Nanobody mutants against a DUF3145 domain-containing protein

Target, DUF3145 domain-containing protein: MSTSELTSGVVYIHSAPGAVCPHVERAVADVLGTRCALRWTAQPAAPGQLRAEYVWSSAPGTGARLAAALLAWPILRFEITEDPSAGVDGERFSHVPDLGLWRGRTGANGDIVVGEDQLRTLVAECRDAESFRHRATELLGSSWDEALEPFRSSGEGPPVERLHSVG

Starting nanobody, numbered sequentially along the chain: QVQLQESGGGLVQAGGSLRLSCAASGTTSSINDTGWYRQAPGKERELVAGILNDGTTFYADSVKSRFTISRDNAKNTVYLQMNSLKPEDTAVYYCAATSTDPDYESYWGQGTQVTVSS

A model of the two together, with the target as the first chain:
Amino acid sequence: MSTSELTSGVVYIHSAPGAVCPHVERAVADVLGTRCALRWTAQPAAPGQLRAEYVWSSAPGTGARLAAALLAWPILRFEITEDPSAGVDGERFSHVPDLGLWRGRTGANGDIVVGEDQLRTLVAECRDAESFRHRATELLGSSWDEALEPFRSSGEGPPVERLHSVG
Amino acid sequence: QVQLQESGGGLVQAGGSLRLSCAASGTTSSINDTGWYRQAPGKERELVAGILNDGTTFYADSVKSRFTISRDNAKNTVYLQMNSLKPEDTAVYYCAATSTDPDYESYWGQGTQVTVSS
Repeated sequence: MSTSELTSGVVYIHSAPGAVCPHVERAVADVLGTRCALRWTAQPAAPGQLRAEYVWSSAPGTGARLAAALLAWPILRFEITEDPSAGVDGERFSHVPDLGLWRGRTGANGDIVVGEDQLRTLVAECRDAESFRHRATELLGSSWDEALEPFRSSGEGPPVERLHSVG
Repeated sequence: QVQLQESGGGLVQAGGSLRLSCAASGTTSSINDTGWYRQAPGKERELVAGILNDGTTFYADSVKSRFTISRDNAKNTVYLQMNSLKPEDTAVYYCAATSTDPDYESYWGQGTQVTVSS
């Protein structure tokens, strides 16, 4: 009811060139309608690039708006989560420069939701079991998870305080 | 310490081309990325294009497909090839570099004027 008007989630920037960081902050701030200064640290998995995490709370559908805004910079590696809320499934977004954007719905219990039409398409198009398995694992976002894992597990370097102003 | 010097600006007619150069000197081995920025009168400075040490490039939407950033490592020089120039590209263009050592320092050139006449 009225308590379901907000949801929450996290923006994970796994890698961003320093030059892009102010534009990421502007994009996030514009979507959320608030000033947003992310805490940038060095990303060991991509020397010379930065990472940040930002927890947010806003209306349902904000995760998609954040993803759309960050896609202005395809060099980014990012993930966005949006928690489920009353009457609205959760969502997850993962972006990798060479793979593009993956988007998945999560049910009330957190499971990825795969549509009936999506499965029917795989059955109709795949020529063998290997092709089907590959397509199915990509539908579940496995390729994005695999690509992003080194960035998630590498820890973080020292804080960075002298980024360019957003221009 | 890194010093950056831009060159190649000037006056050009709409539809024309210019090539900007950003020559780096000093402790250039610590440079992580180099970018081109521009600032028109009364506007905020904006990122135009950048290039990472591994050769990866990225561009602002407003210049995508018209501008190309490149690097000559032997000369420690980064170039911005600007084609199909428009009057709205008129600005002072700045080269900037960031270093991972120490503390992700940023270094800026003095700027070079680009004027595109209609």

All complexes were modelled, and the binding outcomes drawn from them are predictions rather than measurements.

Mutant 1. The edit was Asn53 to Asp in the binder's CDR2, and the predicted call was a large reduction in binding. Asn53 had no consistent contact with the target, yet the mutant could not be placed reliably. The edit added a negative charge with little change in shape, but the contacts did not explain the loss.

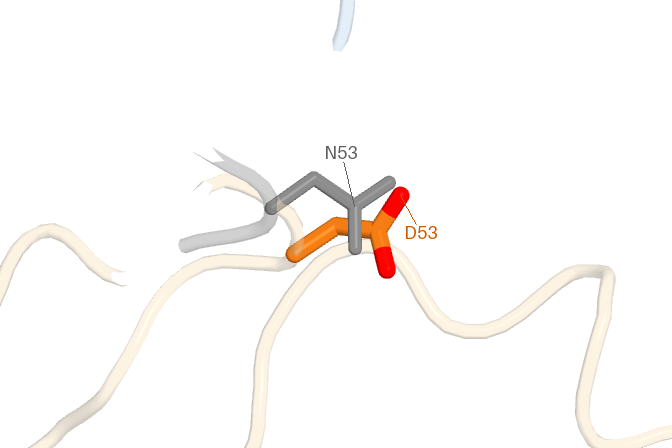
Asn53 to Asp, with no target residue near enough to draw; close-ups show the old side chain in gray, the new one in orange and target residues in blue. Dashes in these pictures mark polar contacts in a single prediction; the text goes by what most predictions agree on, which may be fewer bonds.

Mutant 2. As a variant of the parent sequence, Thr56 to Ser in CDR2 was predicted to be a much weaker binder. Thr56 had rested against the target's Ile75, and the mutant gave no dependable complex. Serine lacks threonine's methyl group, so this parent may have relied on that small nonpolar contact.

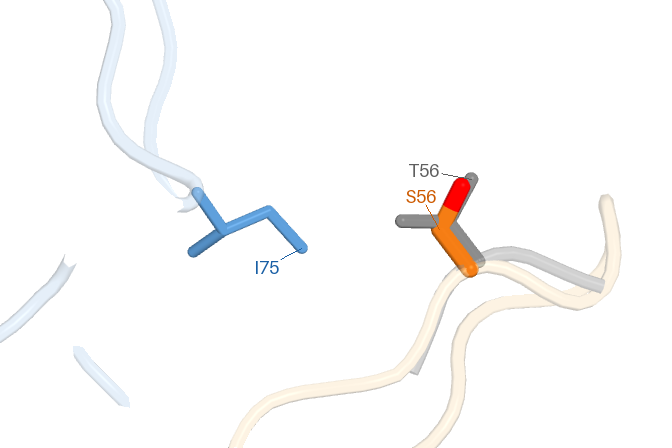
Thr56 to Ser, with target Ile75.

Mutant 3. The binder with Thr98 to Asp in CDR3 was a weaker predicted hit than the parent sequence. Thr98 had only grazed the target's His164, and with aspartate the binding arrangement became uncertain. A short, negatively charged side chain may have been costly to bury here without a partner.

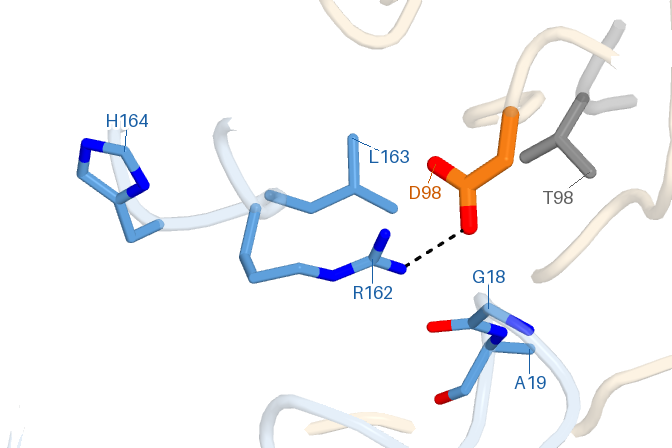
Thr98 to Asp, with target Gly18, Ala19, Arg162, Leu163 and His164.

Mutant 4. For Thr98 to Arg, the predicted call was enhanced binding. Where threonine had brushed the target's His164, arginine lay against target Gly18 and hydrogen-bonded to the backbone of target Leu163. Its length and hydrogen-bond donors probably let it span a gap that neither threonine nor aspartate could. Arg98 was carried forward into the parent sequence.

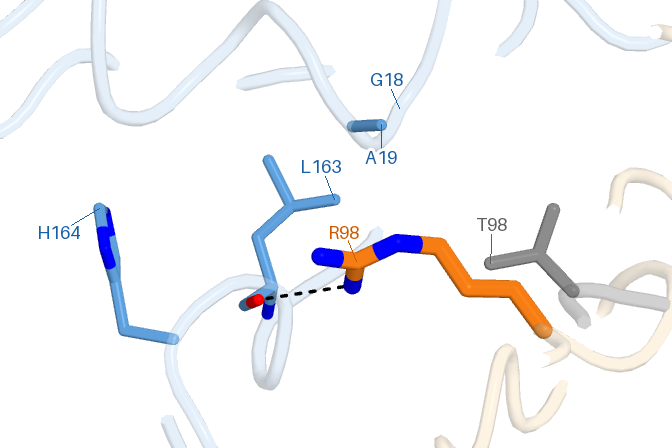
Thr98 to Arg, with target Gly18, Ala19, Leu163 and His164.

Mutant 5. As a variant of the new parent, Tyr104 to Leu in CDR3 was predicted to be about equally effective. The tyrosine had lain against the target's Gly18, Leu50 and Val160, whereas the smaller leucine made no lasting contact. The lack of a penalty suggested that the ring contributed less than its contacts implied. The parent kept Tyr104.

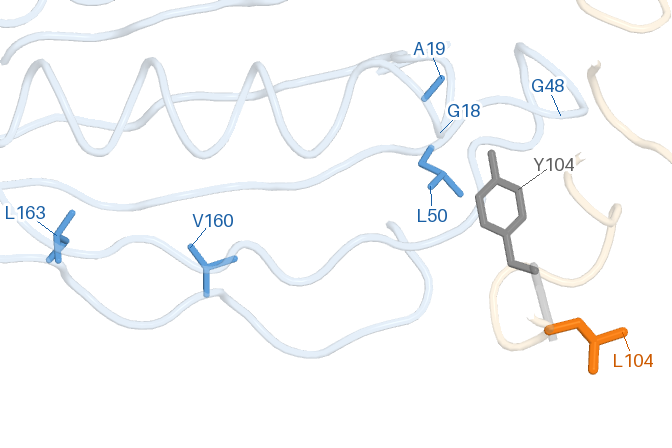
Tyr104 to Leu, with target Gly18, Ala19, Gly48, Leu50, Val160 and Leu163.

Mutant 6. The binder with Phe58 to Tyr in CDR2 was a far weaker predicted hit than the parent sequence. Phe58 had nestled among the target's Pro17, Ala19, Val20 and Ile75, and the mutant had no trustworthy placement. Tyrosine adds only a hydroxyl, but this nonpolar patch probably offered it little room or nothing to hydrogen-bond with.

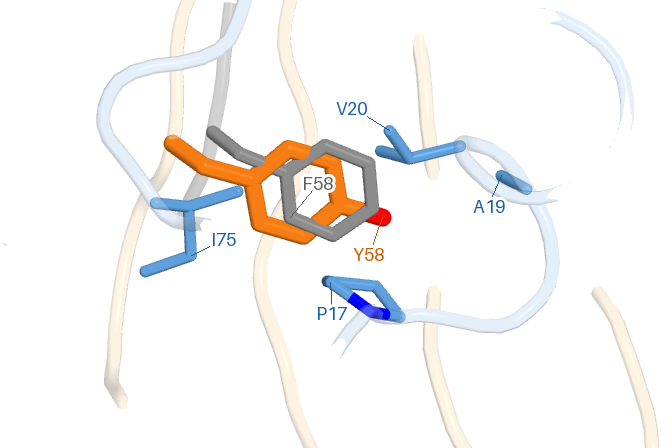
Phe58 to Tyr, with target Pro17, Ala19, Val20 and Ile75.

Mutant 7. Next was Asn32 to Lys in CDR1, and the predicted call was sharply reduced binding. Asn32 had sat against the target's Gly48 and hydrogen-bonded to its backbone. With lysine, the modelling did not settle on a complex. A compact amide suits a close approach to exposed backbone, and the long, charged lysine probably could not reproduce that geometry.

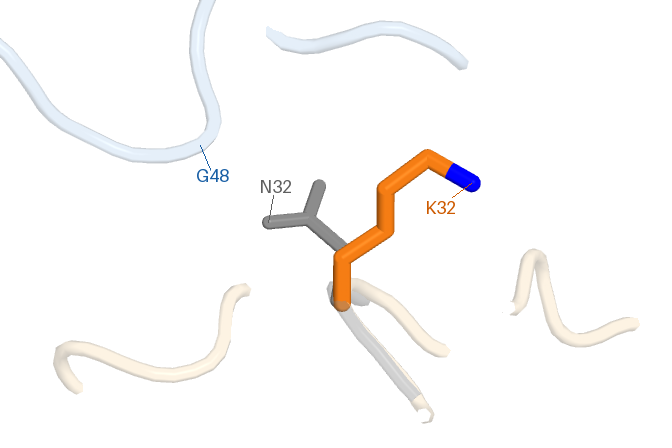
Asn32 to Lys, with the mutant superimposed on the parent's pose and target Gly48 drawn.

Mutant 8. As a variant of the parent sequence, Leu52 to Arg in CDR2 was expected to bind much more weakly. Leu52 had leaned on the target's Gln49 in this parent, and on target Pro17 in the starting design. The mutant could not be positioned with confidence. The site seemed to suit a moderate nonpolar side chain better than a long, charged one.

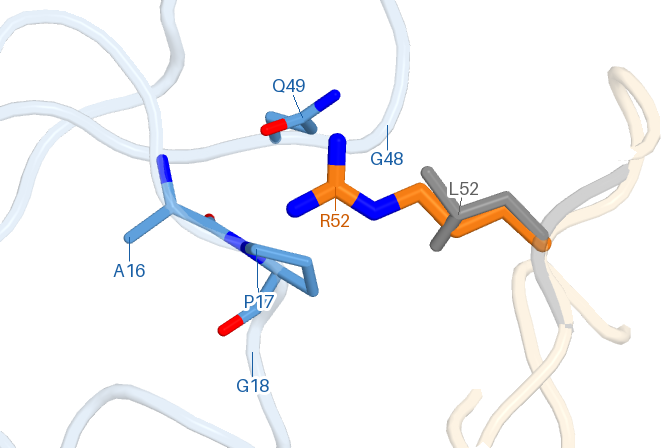
Leu52 to Arg, with the mutant superimposed on the parent's pose and target Ala16, Pro17, Gly18, Gly48 and Gln49 drawn.

Mutant 9. The binder with Ser106 to Thr in CDR3 was a comparable predicted hit to the parent sequence. Serine had skimmed the target's Ser165, and threonine made similarly faint contact with target Leu163, Ser165 and Gly167. The binder's Glu105 also came to rest against target Arg162. The extra methyl apparently had room but little to grip, and the edit was not retained.

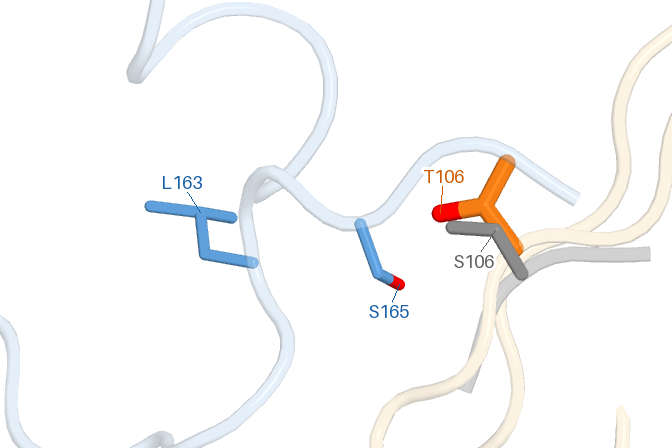
Ser106 to Thr, with target Leu163 and Ser165.

Mutant 10. For Tyr59 to Ser in CDR2, the predicted call was essentially no effect on binding. Tyrosine had just reached the target's Trp73, while serine lightly met target Ala72, Trp73 and Pro74. Elsewhere, binder Glu44 gained a salt bridge to target Arg26 and binder Asp61 settled against target Pro74, but binder Asn32 lost its close fit against target Gly48. These changes may have offset one another, and the ring appeared dispensable. The parent stayed unchanged.

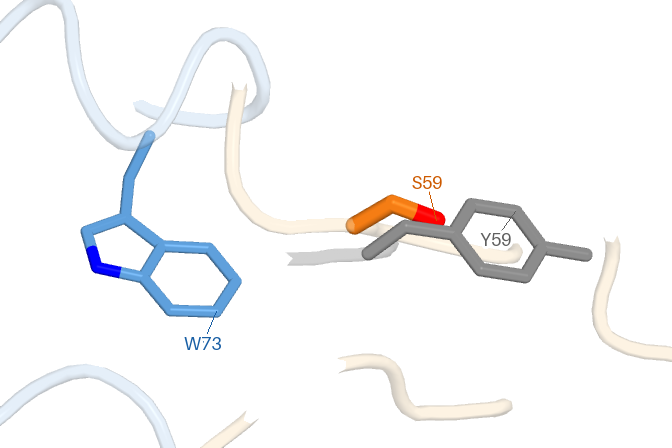
Tyr59 to Ser, with target Trp73.

Mutant 11. As a variant of the parent sequence, Asp33 to Glu in CDR1 was predicted to be a stronger binder. Aspartate had hardly reached the target's Gly18. Glutamate lay along target Pro17 and Gly18 and hydrogen-bonded to the backbone of Gly18 and Ala19. Those last residues begin a helix, where exposed backbone NH groups welcome a carboxylate, so the extra methylene probably brought the same charge within reach. Binder Leu52 also moved from target Gln49 to Pro17, and binder Tyr104 gained contact with target Ala42 and Gly48. Glu33 joined Arg98 in the parent.

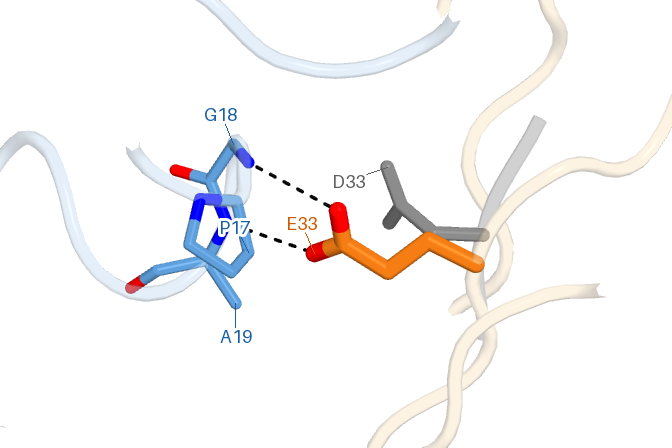
Asp33 to Glu, with target Pro17, Gly18 and Ala19.

Mutant 12. The binder with Thr56 to Ser, now made alongside Arg98 and Glu33, was a stronger predicted hit than the parent sequence. Threonine's contact with the target's Ile75 dwindled to a light touch with serine, and framework Leu47 of the binder lost contact with target His23. These losses did not explain the gain. The same edit had been very damaging in mutant 2, so its effect appeared to depend on the surrounding sequence. Perhaps the added anchoring at positions 33 and 98 had made the methyl unnecessary. Ser56 was carried forward.

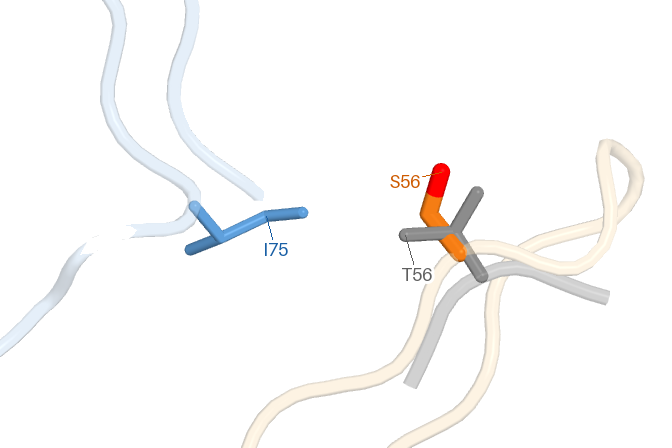
Thr56 to Ser, with target Ile75.

Mutant 13. Phe58 to Tyr was tried on the updated parent, and the predicted call was greatly reduced binding. Tyrosine kept phenylalanine's contacts with the target's Pro17, Ala19, Val20 and Ile75, and also reached target Trp73. The wider contact did not help. Together with mutant 6, this suggested that the hydroxyl itself was unwelcome, probably because burying it on a nonpolar surface cost more than it returned.

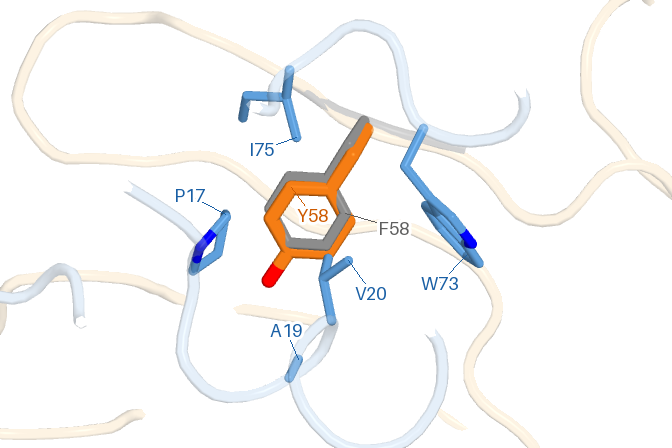
Phe58 to Tyr, with target Pro17, Ala19, Val20, Trp73 and Ile75.

Mutant 14. As a variant of the parent sequence, Asn32 to Tyr was predicted to be a far weaker binder. Asparagine's hydrogen bond and close fit to the target's Gly48 disappeared, and tyrosine lay against target Pro17 and Ile75 instead. The binder shifted on the target, and its Tyr104 lost contact with target Ala42 and Val160. Like lysine, tyrosine was probably too large to take over the amide's role beside the backbone.

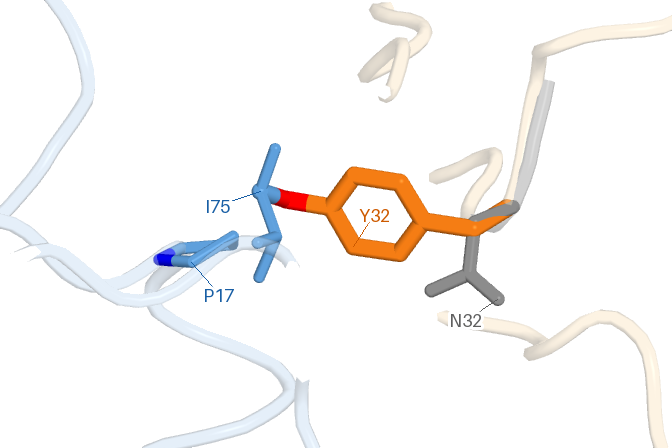
Asn32 to Tyr, with the parent superimposed on the mutant's pose and target Pro17 and Ile75 drawn.

Mutant 15. The binder with Asp103 to Gly in CDR3 was a comparable predicted hit to the parent sequence. Aspartate had only glanced off the target's Pro159 and Val160. Glycine made no persistent contact, while binder Arg98 gained contact with target Leu163. The acidic side chain seemed to contribute little, and the edit was not adopted.

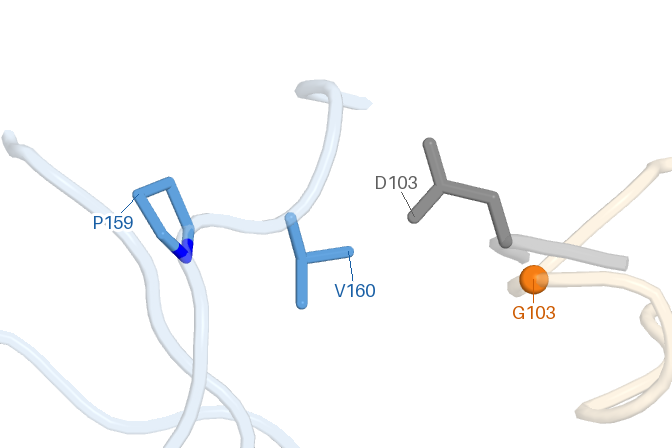
Asp103 to Gly, with target Pro159 and Val160.

The best design was mutant 12, which combined Thr98 to Arg, Asp33 to Glu and Thr56 to Ser. It gave a confidently modelled interface and was predicted to bind far better than the starting nanobody.

Final sequence: QVQLQESGGGLVQAGGSLRLSCAASGTTSSINETGWYRQAPGKERELVAGILNDGSTFYADSVKSRFTISRDNAKNTVYLQMNSLKPEDTAVYYCAARSTDPDYESYWGQGTQVTVSS

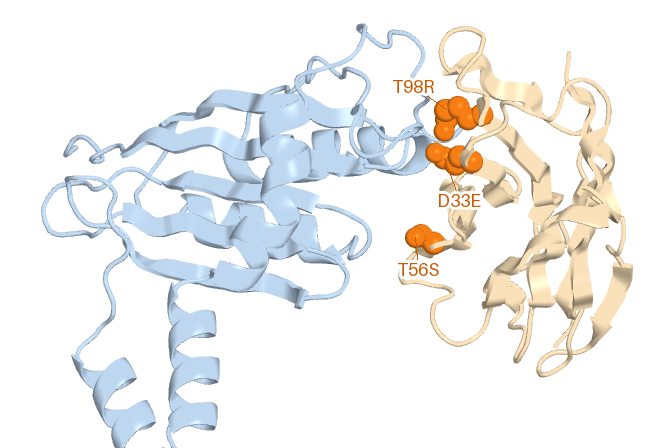
The whole final complex, with the target in pale blue, the binder in pale orange and the side chains that differ from the start as orange spheres.

The predictions favored a binder that paired nonpolar contact around the target's Pro17 to Val20 with hydrogen bonds to exposed target backbone. On the nonpolar side, they favored phenylalanine at binder position 58 against target Pro17, Ala19, Val20 and Ile75, and leucine at 52 against target Pro17 and Gln49. Binder Leu47, never edited, extended that surface over target Ala19 and Trp73. On the polar side, length seemed decisive: a compact asparagine at binder position 32 for the backbone of target Gly48, and glutamate rather than aspartate at 33 for the backbone of target Gly18 and Ala19. At binder position 98 they favored a long arginine reaching target Gly18, although its hydrogen bond to target Leu163 was not evident in the final model.

Binder Tyr104 lay against target Ala42, Gly48, Leu50 and Val160, and binder Ser106 against target His164, but these positions, like 59 and 103, each tolerated the one substitution tried. The predictions argued against tyrosine at binder position 58, lysine or tyrosine at 32, arginine at 52, and aspartate at 53 or 98. They favored serine at 56 only in the parent that already held Glu33 and Arg98, so that edit should be reassessed in any other background.